Substitutions in a nanobody against a nucleotidyl transferase domain protein

The target is a polymerase nucleotidyl transferase domain-containing protein, shown here whole or in part: MYDNTELKILEQIYLKPGIHKRELSKQLKLGMPSIDYALKKIESLLKKQKSGNQIRYSLDYSKDALTPLLYNVEYLRLSKLPAKIKLSIKDFLKELKEKPIIVVIFGSYARGNYTKSSDIDILLVYQKVENEKQIENTAKKISMRTGTKINPVYLDYPVFKDSFHDPTKIFFKNLKKDKIILIGIDWWRQLKDEET

The starting binder is a 121-residue nanobody: QVQLQESGGGLVQAGGSLRLSCAASGRNYYLIGMGWYRQAPGKERELVATISRYGLTNYADSVRGRFTIARDNAKNTVYLQMNSLNPEDTAVYYCNAIALRMGSLDDEQYWGQGTQVTVSS

Modelled complex:
């Protein structure tokens, strides 16, 4: 079982693939011996790449053990959002009649630069989208009820999968950088594992 | 499909100000960014200002410091505040939007009909 330091390091590597030890020490305000010790404990979950005299860390997405750890990371990130926003997301997802297989928050709430007037941007991936009107109407209803606009973005899984690896898709490039995954981390992990 | 409706153009004396607005409407789209381009008679359409959904702005050198672009995400509307206008700013101003089409998330560009801005000496 991993302690708080190891989980914080995992979170930083998750959010900033290719991060090096000096940046981890700076971000977490920990000395290098503490960083080295924690990295050794989680090294089986990591990939290393040499860049000059520095080692850069990324996650090894082939490891099933990442799935529950990343759910914990994402739950903690969600918990830091304003209560009104969390309630809006919860009510929206609860009232969808058809359930998506992947749910991702993106935009300003995922980046952490939101304001009181910011929209909730939420990606919904389905095996197949059956009722676009129901999605749109639910978003409108919850938006009016809570006073915060919900912008749903939805698509079928085959399109999502094909687009995930397409470097010309600017939306997906930004999505990979700034997101909070609420549902479907195992799907996401598998797609990341397929990237190389 | 996205429709763009521009407003706020007109005739103004040199040194004056105008505020353009452009509202995006339609179904099954997600806006990535909006902006303004202009085309003077006999010239190519040129960028004036853009703003991404996330607030990143870009300005042409000829308008930097005089024009300000802003957006209202709730209304899917972009504004161009144009100050210290000179006769060289005379052009048709076009609203531009880049949006994702739902289902495919392909990027698509949309243009307004244009609004005339005329700056007299």
């Amino acid at each position: 079982m991993y302690d708080n330091t190891e989980l914080k390091i995992l979170e930083q590597i998750y959010l900033k693939p290719g991060i090096h030890k000096r940046e981890l020490s700076k971000q977490l305000k920990l000395g290098m011996p503490s960083i080295d010790y924690a990295l050794k404990k989680i090294e089986s979950l990591l990939k290393k790449q040499k860049s000059g005299n520095q080692i850069r860390y990324s996650l090894d997405y082939s490891k099933d053990a990442l799935t529950p750890l990343l759910y914990n990371v994402e739950y903690l990130r969600l918990s830091k959002l304003p209560a009104k926003i969390k309630l809006s997301i919860k009510d929206f997802l609860k009232e969808l009649k058809e359930k998506p297989i992947i749910v991702v928050i993106f935009g300003s709430y995922a980046r952490g630069n939101y304001t009181k007037s910011s929209d909730i941007d939420i990606l919904l991936v389905y095996q197949k989208v059956e009722n676009e009107k129901q999605i749109e109407n639910t978003a409108k209803k919850i938006s009016m009820r809570t006073g915060t606009k919900i912008n749903p973005v939805y698509l079928d899984y085959p399109v999502f999968k094909d687009s995930f690896h397409d470097p010309t898709k600017i939306f997906f490039k930004n999505l990979k950088k700034d997101k909070i995954i609420l549902i479907g981390i195992d799907w996401w992990r598998q797609l990341k594992d397929e990237e190389t | 499909q996205v429709q763009l409706q521009e407003s706020g153009g007109g005739l103004v004396q040199a040194g004056g100000s105008l505020r353009l607005s452009c509202a995006a409407s339609g179904r099954n789209y997600y806006l990535i960014g909006m902006g303004w381009y202009r085309q003077a008679p006999g010239k190519e359409r040129e960028l004036v200002a853009t703003i991404s959904r996330y607030g990143l702005t870009n300005y042409a050198d000829s308008v930097r410091g005089r024009f300000t672009i802003a957006r209202d995400n709730a209304k899917n509307t972009v504004y161009l505040q144009m100050n210290s206008l000179n006769p060289e700013d005379t052009a048709v101003y076009y609203c531009n939007a880049i949006a994702l089409r739902m289902g495919s998330l392909d990027d698509e560009q949309y243009w307004g009909q244009g609004t005339q801005v005329t700056v007299s000496s």

The target site includes strand residues Asp121 and Asn151 to Asp156, helix residues such as Arg111, Glu132, Glu136 and Ile170 to Phe172, and loop residues such as Phe106, Val129 and Lys169. Numbering runs sequentially along each chain and follows no antibody scheme. All structures and outcomes here are computed, so real binding may differ.

Trial 1 makes L100F in the nanobody's CDR3. The starting design cannot be placed reliably on the target, so Leu100 has no known partners. Predicted affinity falls. The variant's position is also uncertain, leaving no contacts to explain the drop.

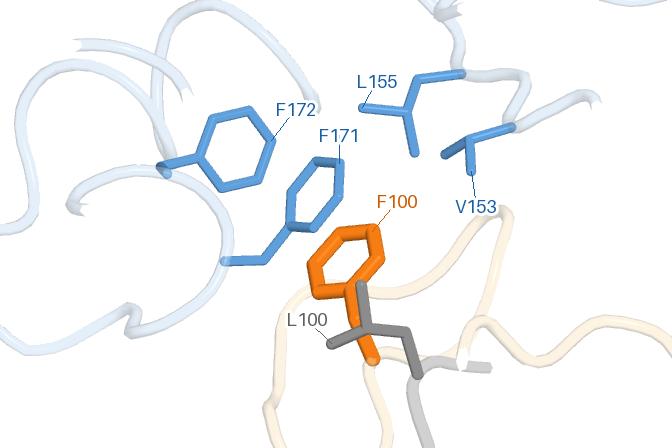
L100F near target Val153, Leu155, Phe171 and Phe172, with the old side chain gray, the new one orange and target residues blue. These views use one predicted model apiece and draw its polar contacts as dashes; the text counts only contacts that most of the models share.

Trial 2 combines M102P and S104T, at CDR3 positions whose partners are likewise unknown. The pair is predicted to bind worse, and the placement stays unsettled. Proline restricts the backbone and threonine adds a branch, but their effects cannot be separated.

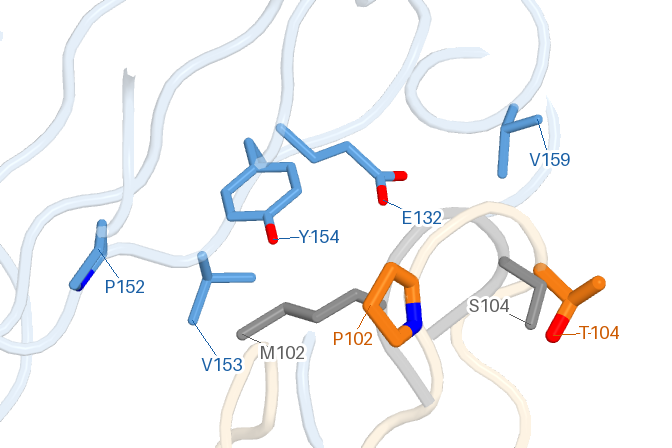
M102P and S104T near target Glu132, Pro152, Val153, Tyr154 and Val159.

Trial 3 tries S104Y with L105Q, again at residues without established contacts. Predicted affinity drops. Adding a ring while making its neighbor polar yields no dependable pose, so the cause is unclear and the starting design stays.

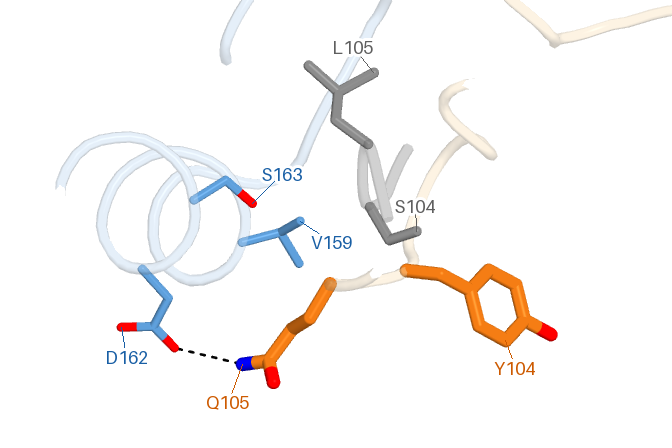
S104Y and L105Q near target Val159, Asp162 and Ser163, with the old binder laid onto the new pose.

Trial 4 makes G103L, giving a side chain to a CDR3 glycine with no known partner. The design is predicted to bind far better and now takes a definite position. Leu103 rests against target Val129, Glu132 and Tyr154, and forms a backbone-to-backbone hydrogen bond with Tyr154. Leucine probably covers nonpolar surface that glycine cannot, while limiting the loop's flexibility enough to favor that bond. This becomes the best design so far.

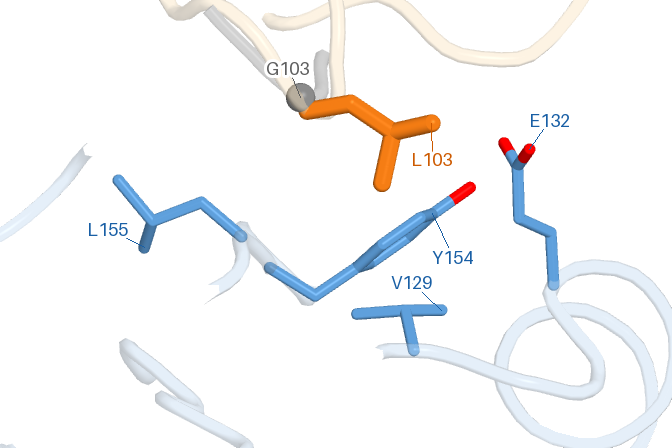
G103L with target Val129, Glu132, Tyr154 and Leu155.

Trial 5 tests M102N, where the methionine lies against target Val153 and Tyr154. Predicted affinity falls sharply, and the pose becomes uncertain. A short, polar amide is probably a poor cover for these largely hydrophobic strand residues.

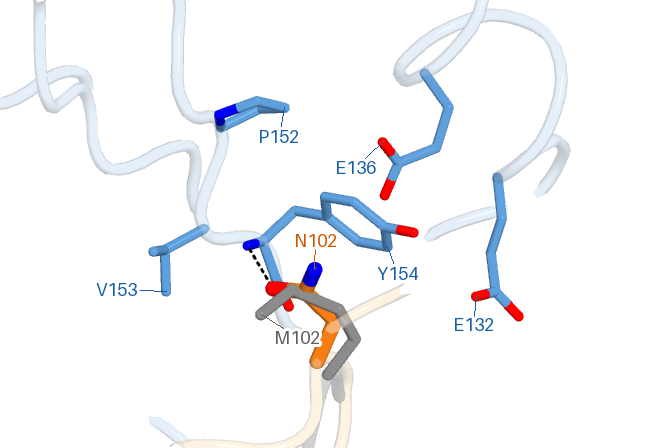
M102N with target Glu132, Glu136, Pro152, Val153 and Tyr154.

Trial 6 makes Y54V in CDR2, where the tyrosine leans on target Arg111. Predicted affinity is about the same. Valine only grazes the arginine, which suggests that the ring's contact there adds little. Tyr54 is retained.

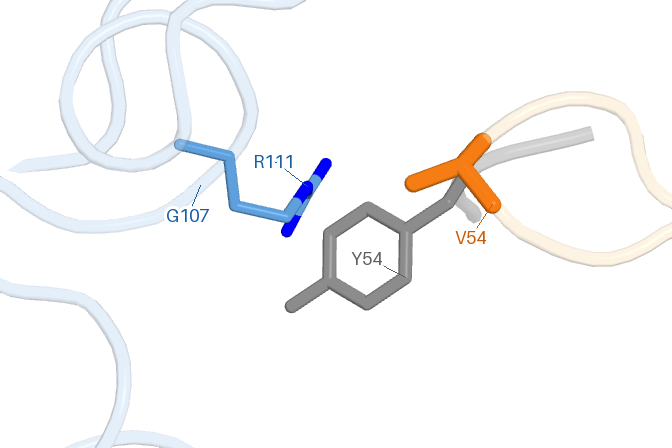
Y54V with target Gly107 and Arg111.

Trial 7 makes Y30S in CDR1. The tyrosine sits against target Phe106, Asn151, Val153 and Asp121, and also hydrogen bonds to that aspartate. The variant is predicted to bind much worse and can no longer be placed with confidence. Serine keeps a hydroxyl but lacks the ring's reach and surface, so it likely leaves this patch unfilled.

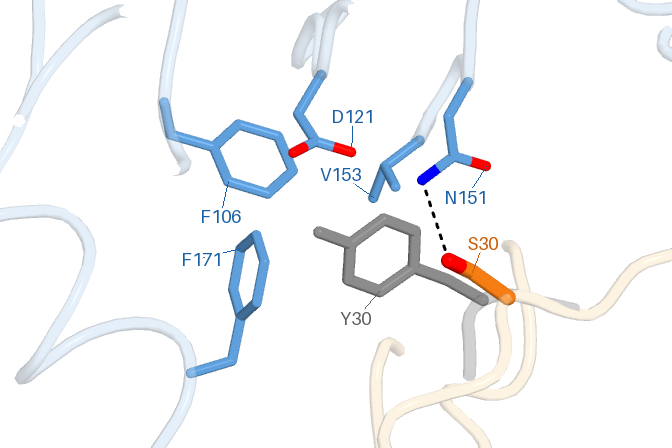
Y30S with target Phe106, Asp121, Asn151, Val153 and Phe171.

Trial 8 pairs N28G with M102F. Asn28 in CDR1 hydrogen bonds to target Glu132 and Tyr154, while Met102 contacts Val153 and Tyr154. Predicted affinity falls steeply, and no reliable pose remains. Lost hydrogen bonds or the stiffer, bulkier ring could be responsible, and this trial cannot distinguish them.

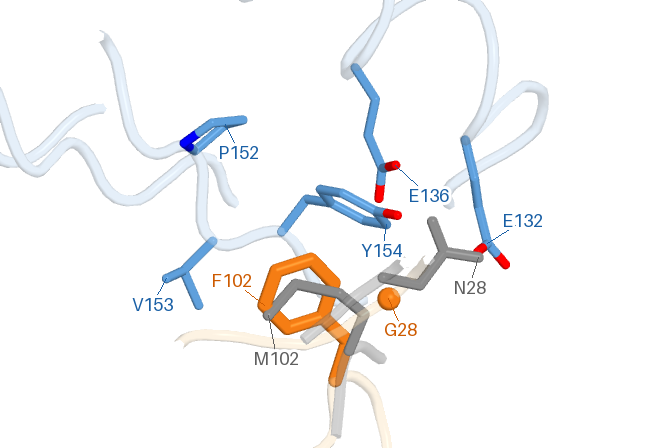
N28G and M102F with target Glu132, Glu136, Pro152, Val153 and Tyr154.

Trial 9 combines M102F with L103G. Met102 covers target Val153 and Tyr154, and Leu103 meets Val129, Glu132 and Tyr154. The result is predicted to bind far worse, with no settled position. Undoing the substitution that first defined the pose could be explanation enough, and Phe102 evidently does not compensate.

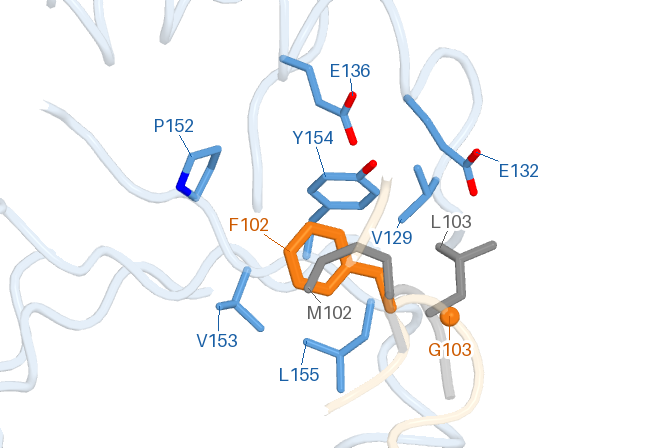
M102F and L103G with target Val129, Glu132, Val153 and Tyr154.

Trial 10 makes L100Y and L105F. Leu100 touches target Phe171, and Leu105 nestles among Val153, Leu155, Phe171 and Phe172. A large fall in predicted affinity follows, and the placement becomes doubtful. One or both rings may crowd this cluster, since a hydrophobic side chain helps only if it fits.

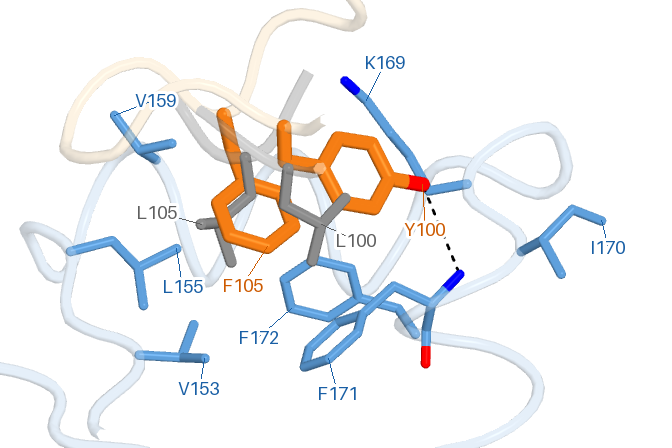
L100Y and L105F with target Val153, Leu155, Phe171 and Phe172.

Trial 11 joins N28G with D107E. Asn28 hydrogen bonds to target Glu132 and Tyr154, whereas Asp107 in CDR3 has no lasting partner. Predicted affinity rises. The backbone of Gly28 now hydrogen bonds to target Glu136, Glu107 brushes Ile170, and the backbone of nanobody Asn73 gains a hydrogen bond to target Lys149. Glycine may let CDR1 settle differently, and glutamate reaches farther with the same charge, but neither can be credited alone. The asparagine's bonds appear dispensable, which shifts suspicion in trial 8 toward Phe102. Both substitutions enter the best design so far.

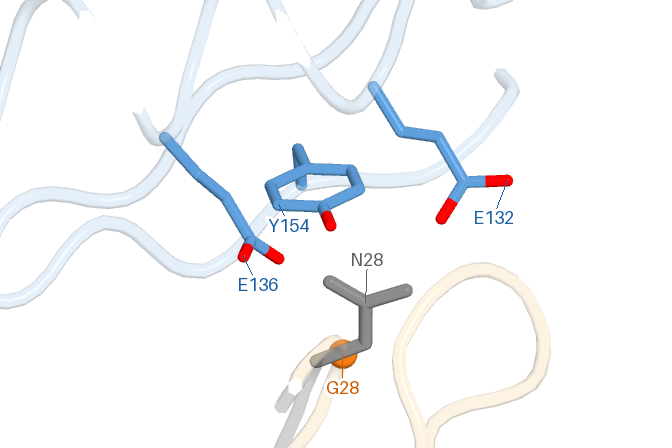
N28G with target Glu132, Glu136 and Tyr154.

Trial 12 makes Y30F and L105A. Tyr30 contacts target Phe106, Asn151 and Val153 and hydrogen bonds to Asp121, while Leu105 meets Val153, Leu155, Phe171 and Phe172. This design is predicted to bind better. Phe30 gives up the hydrogen bond but keeps the ring's neighbors and adds Phe171. Ala105 still touches Phe172, and its backbone hydrogen bonds to Lys169. Nanobody Glu107 now lies against Lys169 and Ile170, bonding to the latter's backbone. Elsewhere, nanobody Asn76 loses a hydrogen bond to Lys149, and nanobody Asp106 loses a salt bridge to Lys169.

The smaller residue at 105 may let CDR3 sit closer, though the gain belongs to the pair. Read alongside Y30S, the result suggests that position 30 depends on its ring more than its hydroxyl. Both substitutions are carried forward.

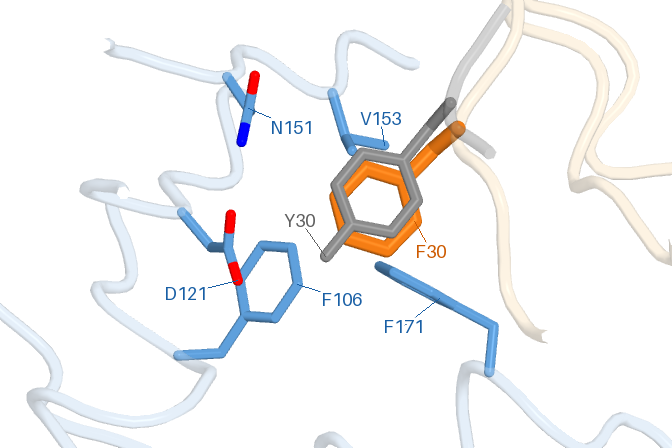
Y30F with target Phe106, Asp121, Asn151, Val153 and Phe171.

Trial 13 tests S104T, at a serine that only skims target Val159 and Lys169. Predicted affinity holds roughly steady. Threonine makes the same light contacts, so its extra methyl probably finds little to cover. A hydrogen bond from nanobody Tyr54 to target Asp121 disappears at no evident cost. Ser104 stays.

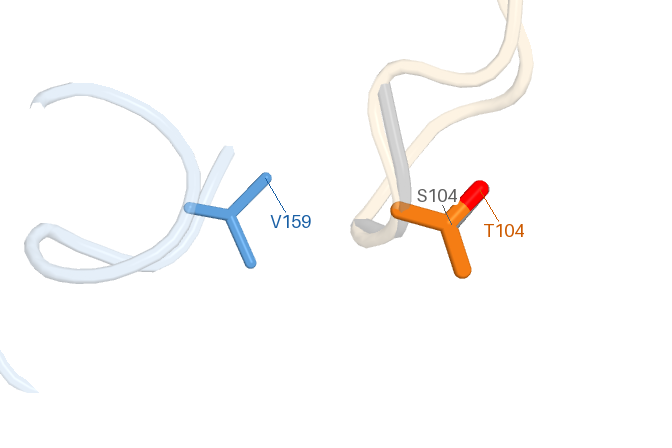
S104T with target Val159.

Trial 14 combines M102F and A105L. Met102 rests on target Val153 and Tyr154, and Ala105 touches Phe172 while its backbone bonds to Lys169. The variant is predicted to bind much worse, and its pose is unresolved. Leu105 was compatible with a defined pose earlier, so the trouble may lie in Phe102 or in combining larger residues within this loop.

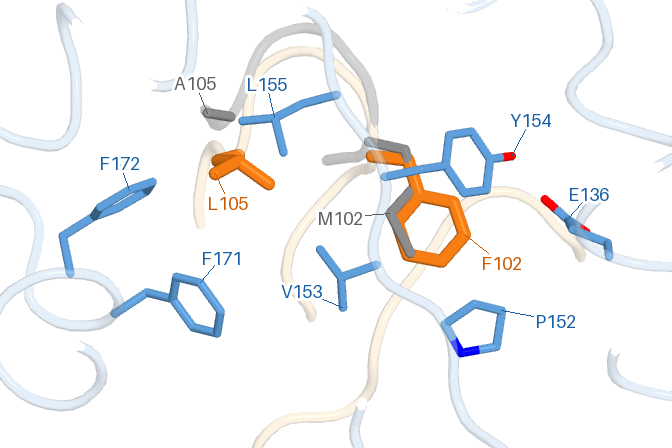
M102F and A105L with target Val153, Tyr154, Leu155, Phe171 and Phe172.

Trial 15 pairs L56E with M102F. Leu56 in CDR2 has no persistent contact, and Met102 lies on target Val153 and Tyr154. Predicted affinity is essentially unchanged. Glu56 comes only lightly against target Arg111 despite their opposite charges, and the Tyr54 bond to Asp121 is lost. Phe102 takes over the methionine's contacts, so the ring can fit. Every steep fall involving Phe102 also had Leu105, hinting that these two compete for room around Val153. Neither substitution is kept.

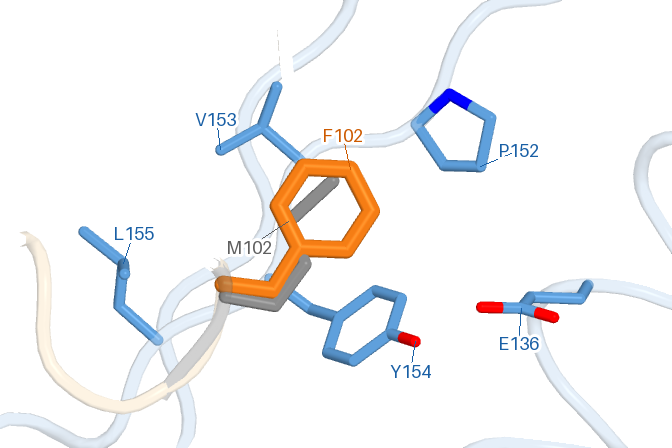
M102F with target Glu136, Pro152, Val153, Tyr154 and Leu155.

Trial 16 makes I98L, at a CDR3 residue with no regular hold on the target. There is little change in predicted affinity. Leu98 just reaches target Ile170, probably too faintly to matter, and Ile98 remains.

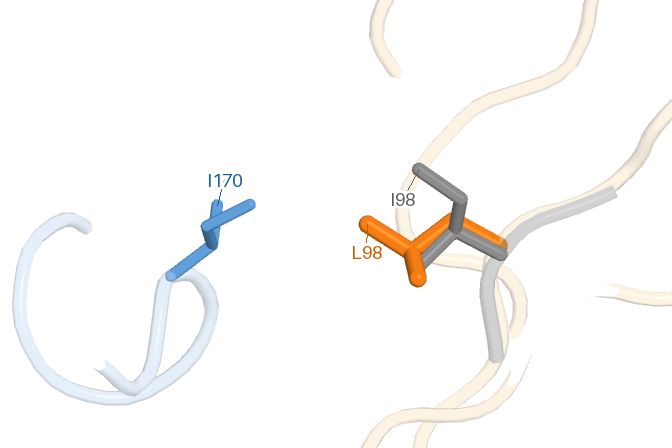
I98L with target Ile170.

Trial 17 tries Y29F with M102F. Tyr29 in CDR1 makes no steady contact, while Met102 covers target Val153 and Tyr154. The pair is predicted to bind about as well as the best design so far. Phe29 also stays clear of the target, and Phe102 again matches the methionine's contacts. This supports the idea that the ring is tolerated alongside Ala105 but adds nothing. Neither substitution is adopted.

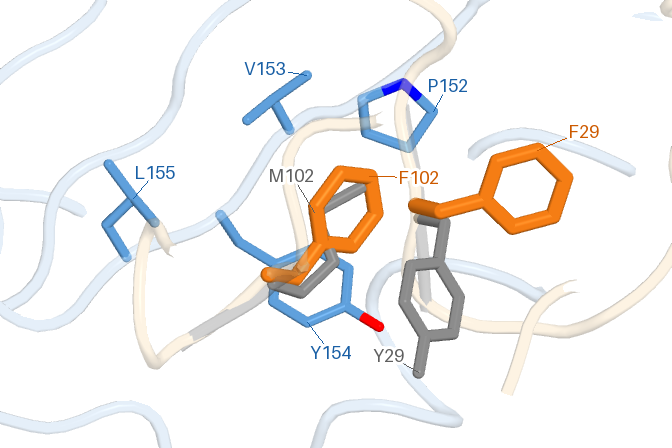
Y29F and M102F with target Pro152, Val153, Tyr154 and Leu155.

The overall best design comes from trial 12 and carries N28G, Y30F, G103L, L105A and D107E. It has a confidently modelled interface and is predicted to bind far better than the start.

Its sequence is: QVQLQESGGGLVQAGGSLRLSCAASGRGYFLIGMGWYRQAPGKERELVATISRYGLTNYADSVRGRFTIARDNAKNTVYLQMNSLNPEDTAVYYCNAIALRMLSADEEQYWGQGTQVTVSS

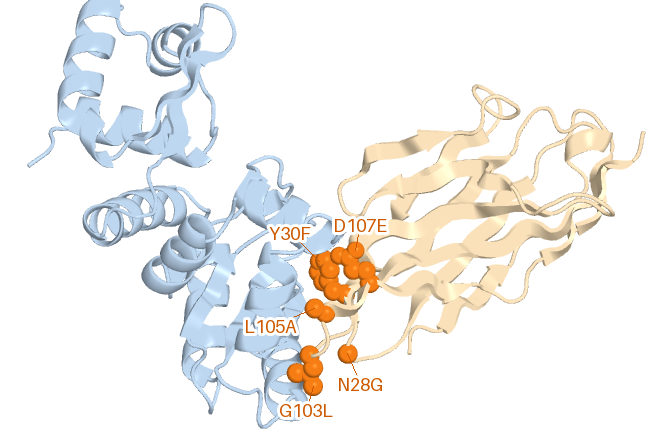
The whole final complex, with the target pale blue, the binder pale orange and side chains that differ from the start as orange spheres.

The predictions favor a binder that covers the target's Val153 and Tyr154 strand with well-fitted hydrophobic side chains. The clearest gain comes from leucine at nanobody position 103, beside target Val129 and Glu132 and paired with the backbone of Tyr154. Position 102 suits methionine, with phenylalanine tolerated when 105 is alanine. Position 30 favors an aromatic ring against target Phe106, Val153 and Phe171, with no apparent need for a hydroxyl.

Along target Lys169 to Phe172, the favored arrangement is leucine at 100, a small alanine at 105 and a glutamate at 107 that hydrogen bonds to the backbone of Ile170 and Phe171. The last two, like glycine at 28, were gained in paired substitutions, so their separate worth is uncertain. Nanobody Ile32 also contacts Ile170, and salt bridges link nanobody Arg27 to target Glu136 and nanobody Arg53 to target Asp119 and Asp121, though no trial tests these residues.

The predictions argue against glycine at 103, small polar residues at 30 or 102, rings at 100 and 105 together, and Phe102 combined with Leu105. The substitutions tried at 29, 54, 56 and 98, and threonine at 104, offer no predicted gain.